# Fitting a minibinder to an archaeal universal stress protein

Our target is a universal stress protein from Archaea, possibly just one domain of it. The site we are looking at combines a helical surface with neighboring strands, and the binder is an 81-residue helical miniprotein.

Here is the target: MNILVPLLSGKEDNPEFIKAITTNGKKIILLQIVDKEFLTKTSTAMGEVMQNQALLTKVKKSIQAKKKKVEEITEWGTTIKKILSIAILQKVDKVFLVKQDNQFFGDILKAMKKEKIPYEIIEVKDEEKKEKGFNFLNKLNK

And here is the starting binder: DDDVEILVKIILIFAEYVIRNNRDPREVGRMSVENFRKVFTDEKIREAAKIVQKEVEKIKDETARRKAKELAKAIEEIASQ

Predicted starting complex, target first:
Amino acid sequence: MNILVPLLSGKEDNPEFIKAITTNGKKIILLQIVDKEFLTKTSTAMGEVMQNQALLTKVKKSIQAKKKKVEEITEWGTTIKKILSIAILQKVDKVFLVKQDNQFFGDILKAMKKEKIPYEIIEVKDEEKKEKGFNFLNKLNK
Amino acid sequence: DDDVEILVKIILIFAEYVIRNNRDPREVGRMSVENFRKVFTDEKIREAAKIVQKEVEKIKDETARRKAKELAKAIEEIASQ
């Protein structure tokens, strides 16, 4: 199965999520989306890109350790449109997402359902220390 | 070295941003180094910038190549100050 993993939640390095995507996927495509509003909030957007790239590197290494094929794609644009377009262009079998409890996540699911793109939602345990484990800028406090 | 690998990828993303949006490479370079210094040493920043300078020579479009190279050079120069 070829799967798409958009980096949305910041929790994609969670061991339960890694197990799910490596058990189901033979080829995993990691998708980073750089929002088109980058120009208006460039300094904040640079920090987000740095955090997402650190997460992507960690997730990619975890997938490679399971001896699965992994590719990276970076796209500029709106998140929903790019998830849909990449899922279609890459002919992915399913999109894997970490569950989020917010309106934007709901909008993504509605869009994928409308376009009949298969998806699976993986709920990971919400832990108090998640900010320590994935925040790239926390390296400065060590 | 994970830090250099991460930096190379980030600089390439910022180079594409500069190209796609016709941004001033030197302005983006200054902002990039300001952000990089929060996490990375200047030595790692310079090393990554040098690698990117070589990687962007593959770009066929002359204007895009020049802007990407100018960004990477600016990052290296600023991280040397």

Every structure and binding effect you will see is a computed estimate, which only experiments could confirm.

At the outset, the binder's first helix runs along the target from Lys61 to Leu39, passing Val49 and Trp76, while its second helix covers the target's Met46 and Met50. We compare each variant with the parent sequence, meaning the best design up to that point.

## Ile10 to Met, Phe14 to Met

With Ile10 to Met and Phe14 to Met, predicted affinity for the target worsens. Both sit in the first helix. Met10 keeps the target's Met50 and Gln53 and adds Val49, but Met14 holds only Met46, giving up Phe38 and Val49. A flexible chain may be a poor substitute for the broad ring. We keep the parent.

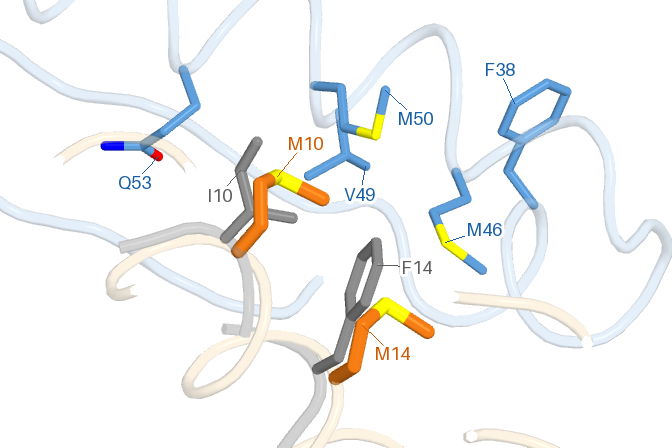
Ile10 to Met and Phe14 to Met near target Met46, Val49 and Met50, with old side chains gray, new ones orange and target residues blue. Here and below, any dashes link polar atoms that lie close in one sampled model; the description keeps to bonds found in a majority of the models.

## Glu5 to Gln, Val39 to Leu

Changing Glu5 to Gln and Val39 to Leu likely gives a poorer binder than the parent. Position 5 loses a glancing contact with the target's Lys61. In the second helix, leucine retains the target's Met50 but loses Leu137 and Leu140, so a longer side chain ends up touching less.

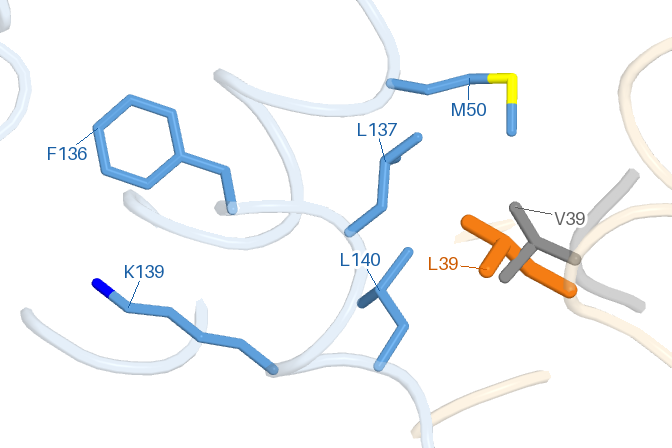
Val39 to Leu beside target Met50, Leu137 and Leu140.

## Phe14 to Tyr, Asn21 to Asp

For Phe14 to Tyr with Asn21 to Asp, the computed verdict is strongly destabilizing for binding. No reliable complex emerges. In the parent, Phe14 lies against the target's Phe38, Met46 and Val49, and Asn21 against Leu39. A hydroxyl or a charge could be costly beside such greasy partners.

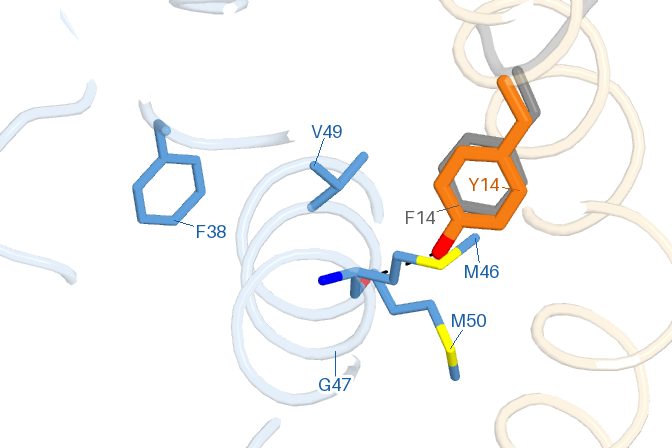
Phe14 to Tyr among target Phe38, Met46 and Val49.

## Arg23 to Tyr, Phe36 to Val

Relative to the parent, Arg23 to Tyr with Phe36 to Val is predicted to strongly disfavor complex formation. The binder's placement becomes uncertain. Arg23, in a loop, only brushes the target's Thr42, whereas Phe36 rests on Met50, which a short valine may struggle to reach.

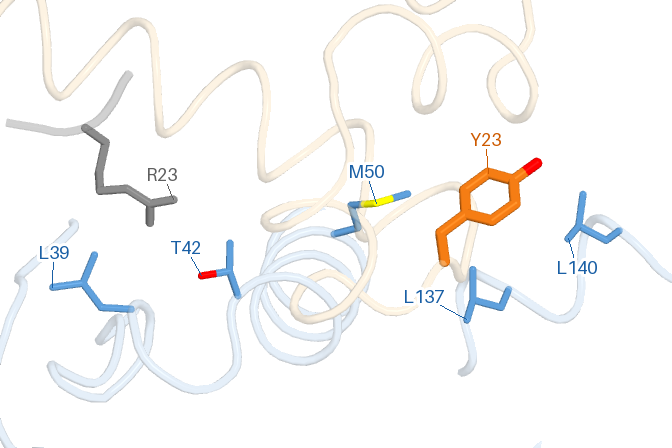
Arg23 to Tyr, overlaid on the parent's pose, with target Leu39 and Thr42.

## Glu5 to Ile, Val39 to Gln

The variant with Glu5 to Ile and Val39 to Gln is modelled as a weaker binder. Ile5 finds no lasting partner. Gln39 keeps the target's Met50 but, like leucine, loses Leu137 and Leu140, and the binder's Asn35 slips off Met46. Compact valine may simply fit this spot better.

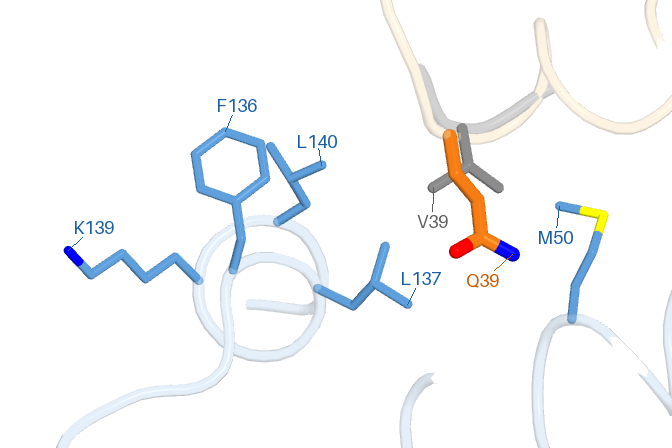
Val39 to Gln beside target Met50, Leu137 and Leu140.

## Ile13 to Leu, Glu16 to Arg

When we change Ile13 to Leu and Glu16 to Arg, predicted affinity falls sharply. We get no trustworthy pose to inspect. Both original residues touch the target's Trp76, and Ile13 also meets Val49. Either the altered branching or the reversed charge could upset that fit.

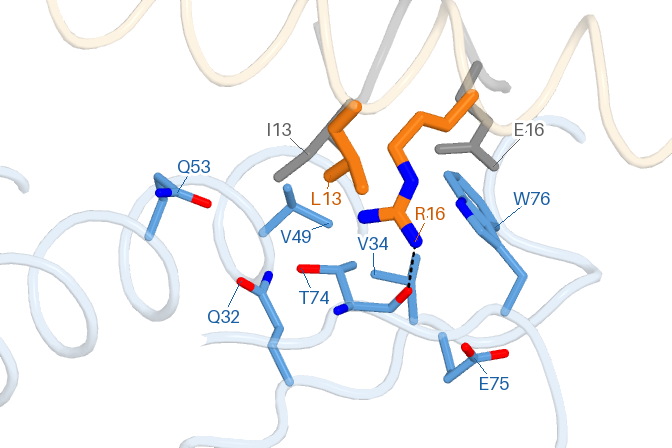
Ile13 to Leu and Glu16 to Arg near target Val49 and Trp76.

## Glu5 to Tyr, Tyr17 to Met

Glu5 to Tyr together with Tyr17 to Met likely makes a far poorer binder. The model cannot settle on a complex. Glu5 is peripheral, but Tyr17 lies against the target's Phe38 and Leu39 and hydrogen-bonds to Thr42. Methionine has neither ring nor hydroxyl, making it the more plausible cause.

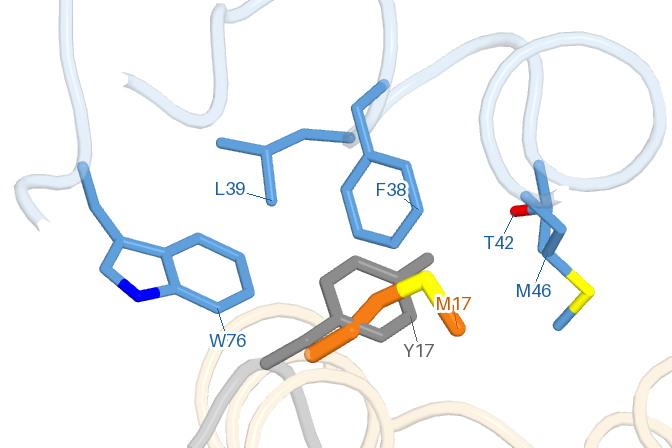
Tyr17 to Met near target Phe38, Leu39 and Thr42.

## Glu5 to Gln, Phe36 to Met

Glu5 to Gln with Phe36 to Met is computed to be strongly destabilizing for binding. No dependable pose results. Gln5 appeared earlier in a milder loss, which casts suspicion on position 36. The target's Met50 may prefer a flat aromatic face to another flexible methionine.

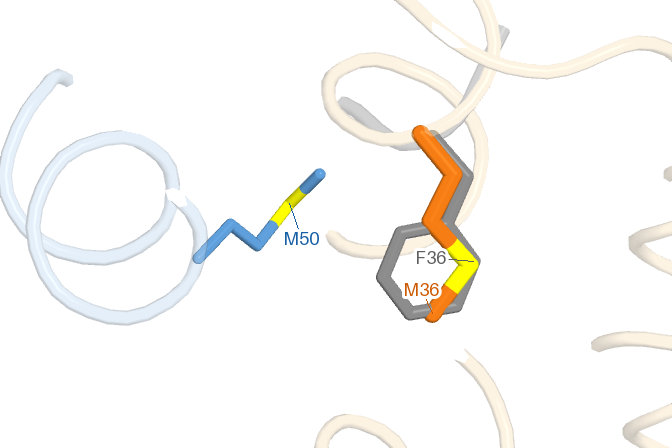
Phe36 to Met beside target Met50.

## Asn21 to Ala, Glu27 to Val

Against the parent, Asn21 to Ala with Glu27 to Val is predicted to favor complex formation. Yet Ala21 gives up the target's Leu39, position 27 makes no steady contact before or after, and the binder's Asn35 loosens from Met46. The contacts don't explain the gain, though alanine's liking for helices may help. This becomes our parent sequence.

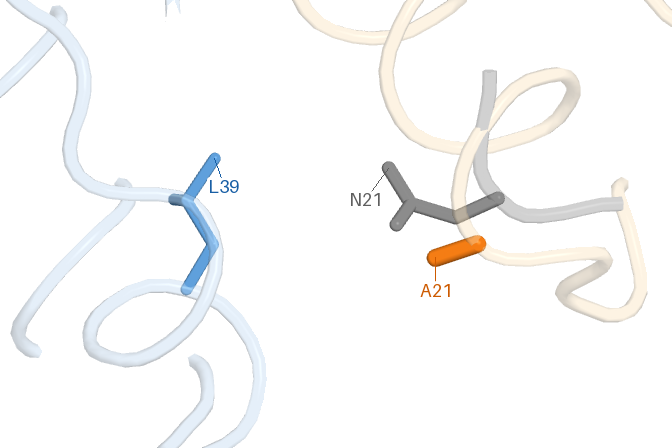
Asn21 to Ala near target Leu39.

## Asn35 to Gln, Phe40 to Leu

With Asn35 to Gln and Phe40 to Leu, we expect a much weaker binder than the new parent. Its position on the target is unresolved. Asn35 only skims the target helix around Gly47, while Phe40, in a loop, leans on Met50. Losing another ring beside that methionine may be the cost.

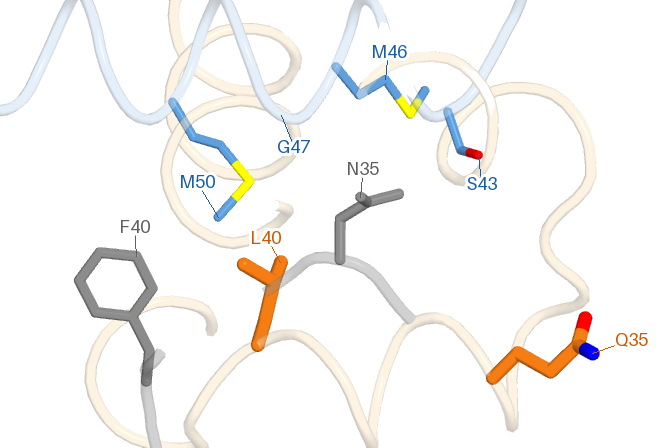
Asn35 to Gln and Phe40 to Leu, overlaid on the parent's pose, near target Met46, Gly47 and Met50.

## Lys9 to Ala, Phe14 to Tyr

After Lys9 to Ala and Phe14 to Tyr, predicted affinity is much worse. There is no convincing pose. Alanine cannot make Lys9's salt bridge to the target's Glu72, and tyrosine again brings a hydroxyl toward Met46 and Val49. Either could be responsible.

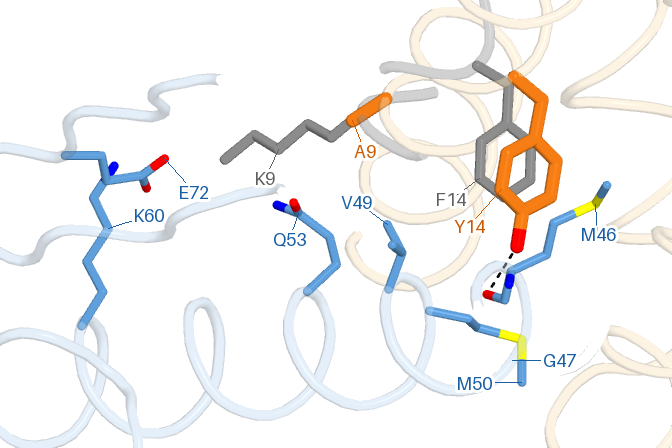
Lys9 to Ala and Phe14 to Tyr with target Met46, Val49, Lys60 and Glu72.

## Ile10 to Thr, Thr41 to Ser

Ile10 to Thr with Thr41 to Ser likely gives a far better binder. Thr10 keeps the target's Met50 and releases Gln53, while loop position 41 stays off the interface. Now look along the first helix: Ile13 gains the target's Val34, and Tyr17 hydrogen-bonds to both the side chain and backbone of target Thr40. A smaller residue at 10 may let the helix settle differently, though the two changes aren't separated. We carry both forward.

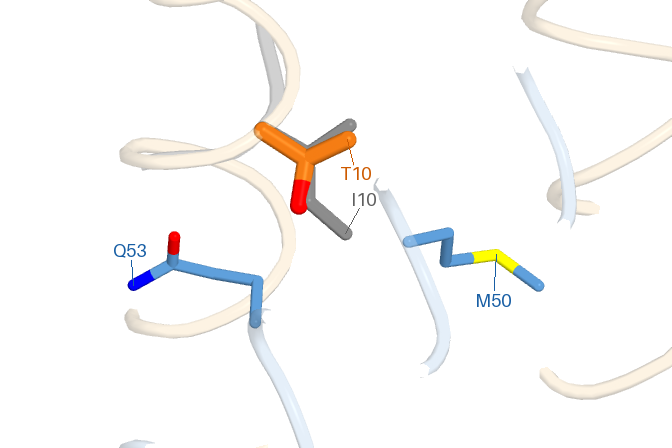
Ile10 to Thr beside target Met50 and Gln53.

## Ala21 to Lys, Arg23 to Gln

The computed verdict on Ala21 to Lys with Arg23 to Gln is strongly destabilizing for binding. Both original residues graze the target's Thr40. Lys21 instead reaches Leu39, and Gln23 has no steady partner. The binder's Glu16 gains a hydrogen bond to target Trp76, but Ile13 loses Val34 and Tyr17 loses its Thr40 bonds, apparently a poor trade.

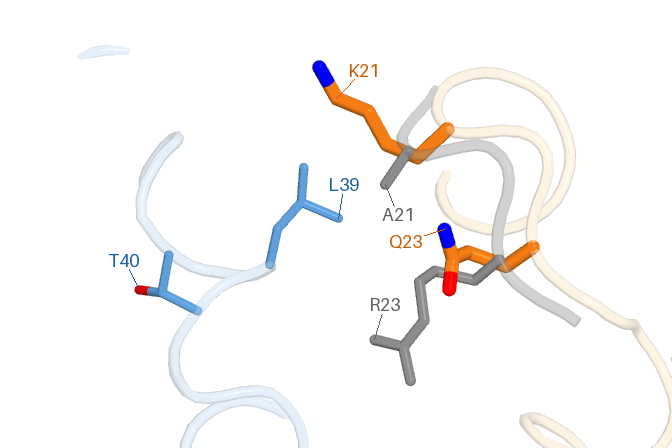
Ala21 to Lys and Arg23 to Gln near target Leu39 and Thr40.

## Arg23 to Ala, Asn35 to His

Arg23 to Ala with Asn35 to His seems, in the model, to strongly disfavor the complex. Ala23 leaves the target's Thr40. His35 touches Met46 and Gly47, but trades asparagine's hydrogen bond to the Gly47 backbone for one to the Ser43 backbone. Tyr17 also loses its bond to the target's Thr40 backbone, suggesting that the added contacts come with a shifted fit.

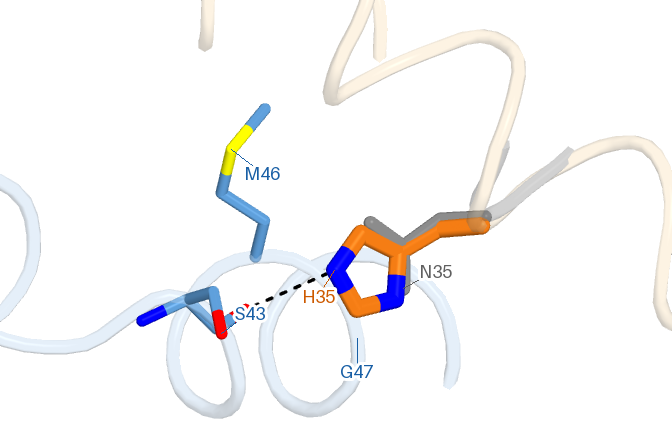
Asn35 to His beside target Ser43, Met46 and Gly47.

## Ile6 to Glu, Tyr17 to Phe

The variant carrying Ile6 to Glu and Tyr17 to Phe is predicted to bind far more weakly. Glu6 keeps the target's Gln53 and Ala54 but loses Thr57, and the binder's Thr10 comes off Met50. Phe17 still touches the target's Leu39 and Trp76, but without a hydroxyl it forfeits the hydrogen bonds to Leu39 and Thr40. Both ends of the helix plausibly suffer.

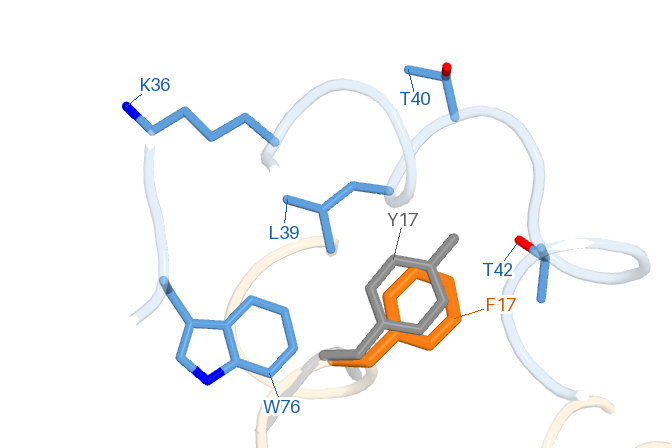
Tyr17 to Phe near target Leu39, Thr40 and Trp76.

## Ile13 to Trp, Phe40 to Tyr

With Ile13 to Trp and Phe40 to Tyr, expected affinity drops steeply. No credible complex is found. Ile13 nestles among the target's Val34, Val49 and Trp76, where tryptophan may be too bulky, and Tyr40 adds polarity beside Met50.

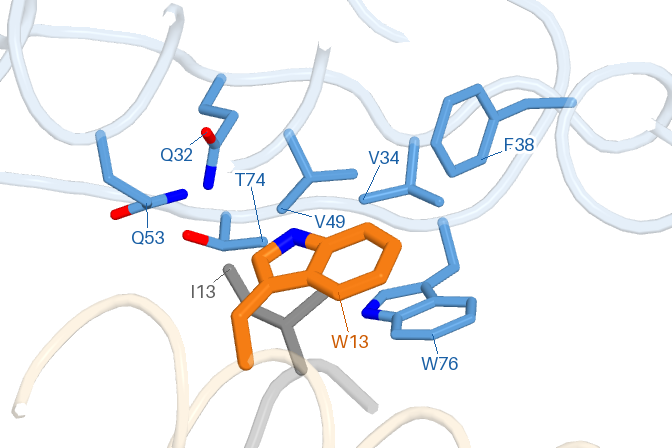
Ile13 to Trp among target Val34, Val49 and Trp76.

## Ile13 to Thr, Phe36 to Leu

Ile13 to Thr with Phe36 to Leu likely yields a much poorer binder. Leu36 still reaches the target's Met50. Thr13 keeps Val49 and Trp76 and hydrogen-bonds to Gln53, but loses Val34, while Tyr17's bonds to target Thr40 disappear. One new polar contact apparently cannot make up for these losses.

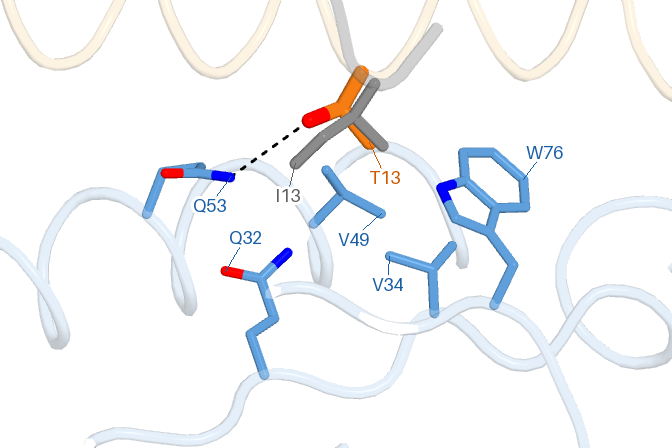
Ile13 to Thr with target Val34, Val49, Gln53 and Trp76.

## Ile6 to Val, Val52 to Ala

Ile6 to Val with Val52 to Ala is computed to be stabilizing for binding. Val6 meets the same target residues as isoleucine, namely Gln53, Ala54 and Thr57. Position 52, in the third helix, has no steady target contact either way. The contacts leave this gain unexplained, and both changes enter the parent sequence.

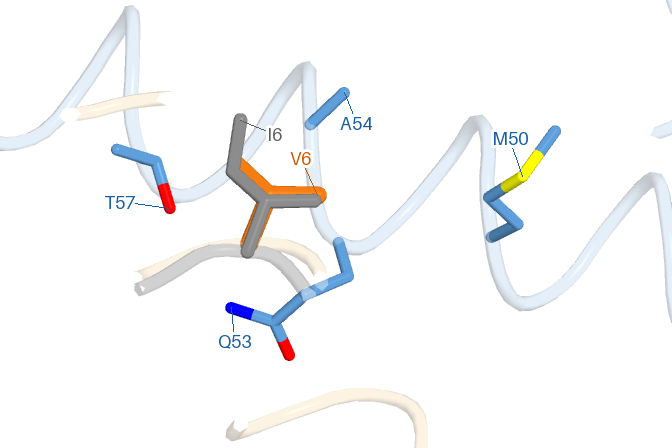
Ile6 to Val beside target Gln53, Ala54 and Thr57.

## Asp2 to Glu, Lys9 to Glu

Relative to that parent, Asp2 to Glu with Lys9 to Glu is predicted to strongly disfavor complex formation. Glu2 preserves the salt bridge to the target's Lys61 and adds Thr57. Glu9 escapes the like charge of target Lys60 but loses the bridge to Glu72, and Tyr17 drops its bond to the Thr40 side chain. Pairing with Glu72 appears to matter more than avoiding Lys60.

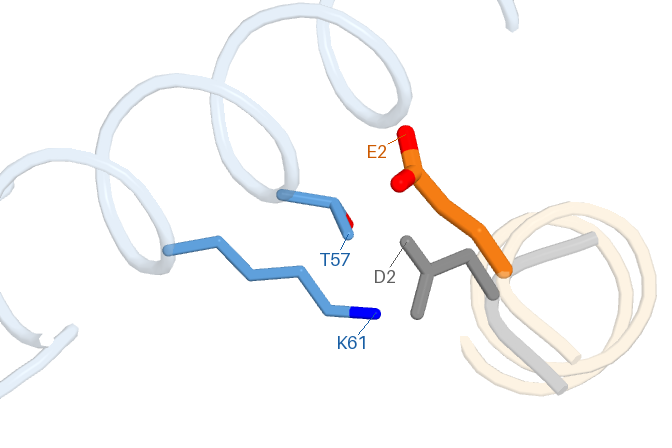
Asp2 to Glu beside target Thr57 and Lys61.

## What this target wants

The best design carries Ile6 to Val, Ile10 to Thr, Asn21 to Ala, Glu27 to Val, Thr41 to Ser and Val52 to Ala. It is predicted to bind far better than the start, with a confidently modelled interface.

Its sequence is: DDDVEVLVKTILIFAEYVIRANRDPRVVGRMSVENFRKVFSDEKIREAAKIAQKEVEKIKDETARRKAKELAKAIEEIASQ

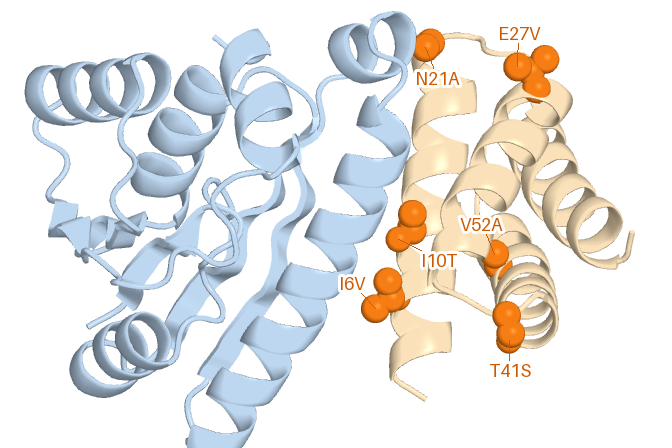
The final complex, target pale blue and binder pale orange, with side chains that differ from the start as orange spheres.

Because the changes come in pairs, our lessons about single positions are inferences. On the first helix, the predictions favor a medium, branched hydrophobe, Ile13, among the target's Val34, Val49 and Trp76, and a plain aromatic ring, Phe14, against Met46 and Val49. They favor Tyr17, whose hydroxyl can bond to target Thr40, and compact residues at binder positions 6, 10 and 21. For charges, they favor keeping Lys9 opposite the target's Glu72 and an acid at position 2 opposite Lys61.

From the second helix and the loop after it, the predictions favor Phe36 and Phe40 around the target's Met50, with Asn35 bonding to the Gly47 backbone. They argue against replacing these phenylalanines, resizing Ile13 or reversing the charge of Lys9. Above all, they caution against adding a local contact at the expense of Tyr17's hydrogen bonds to the target.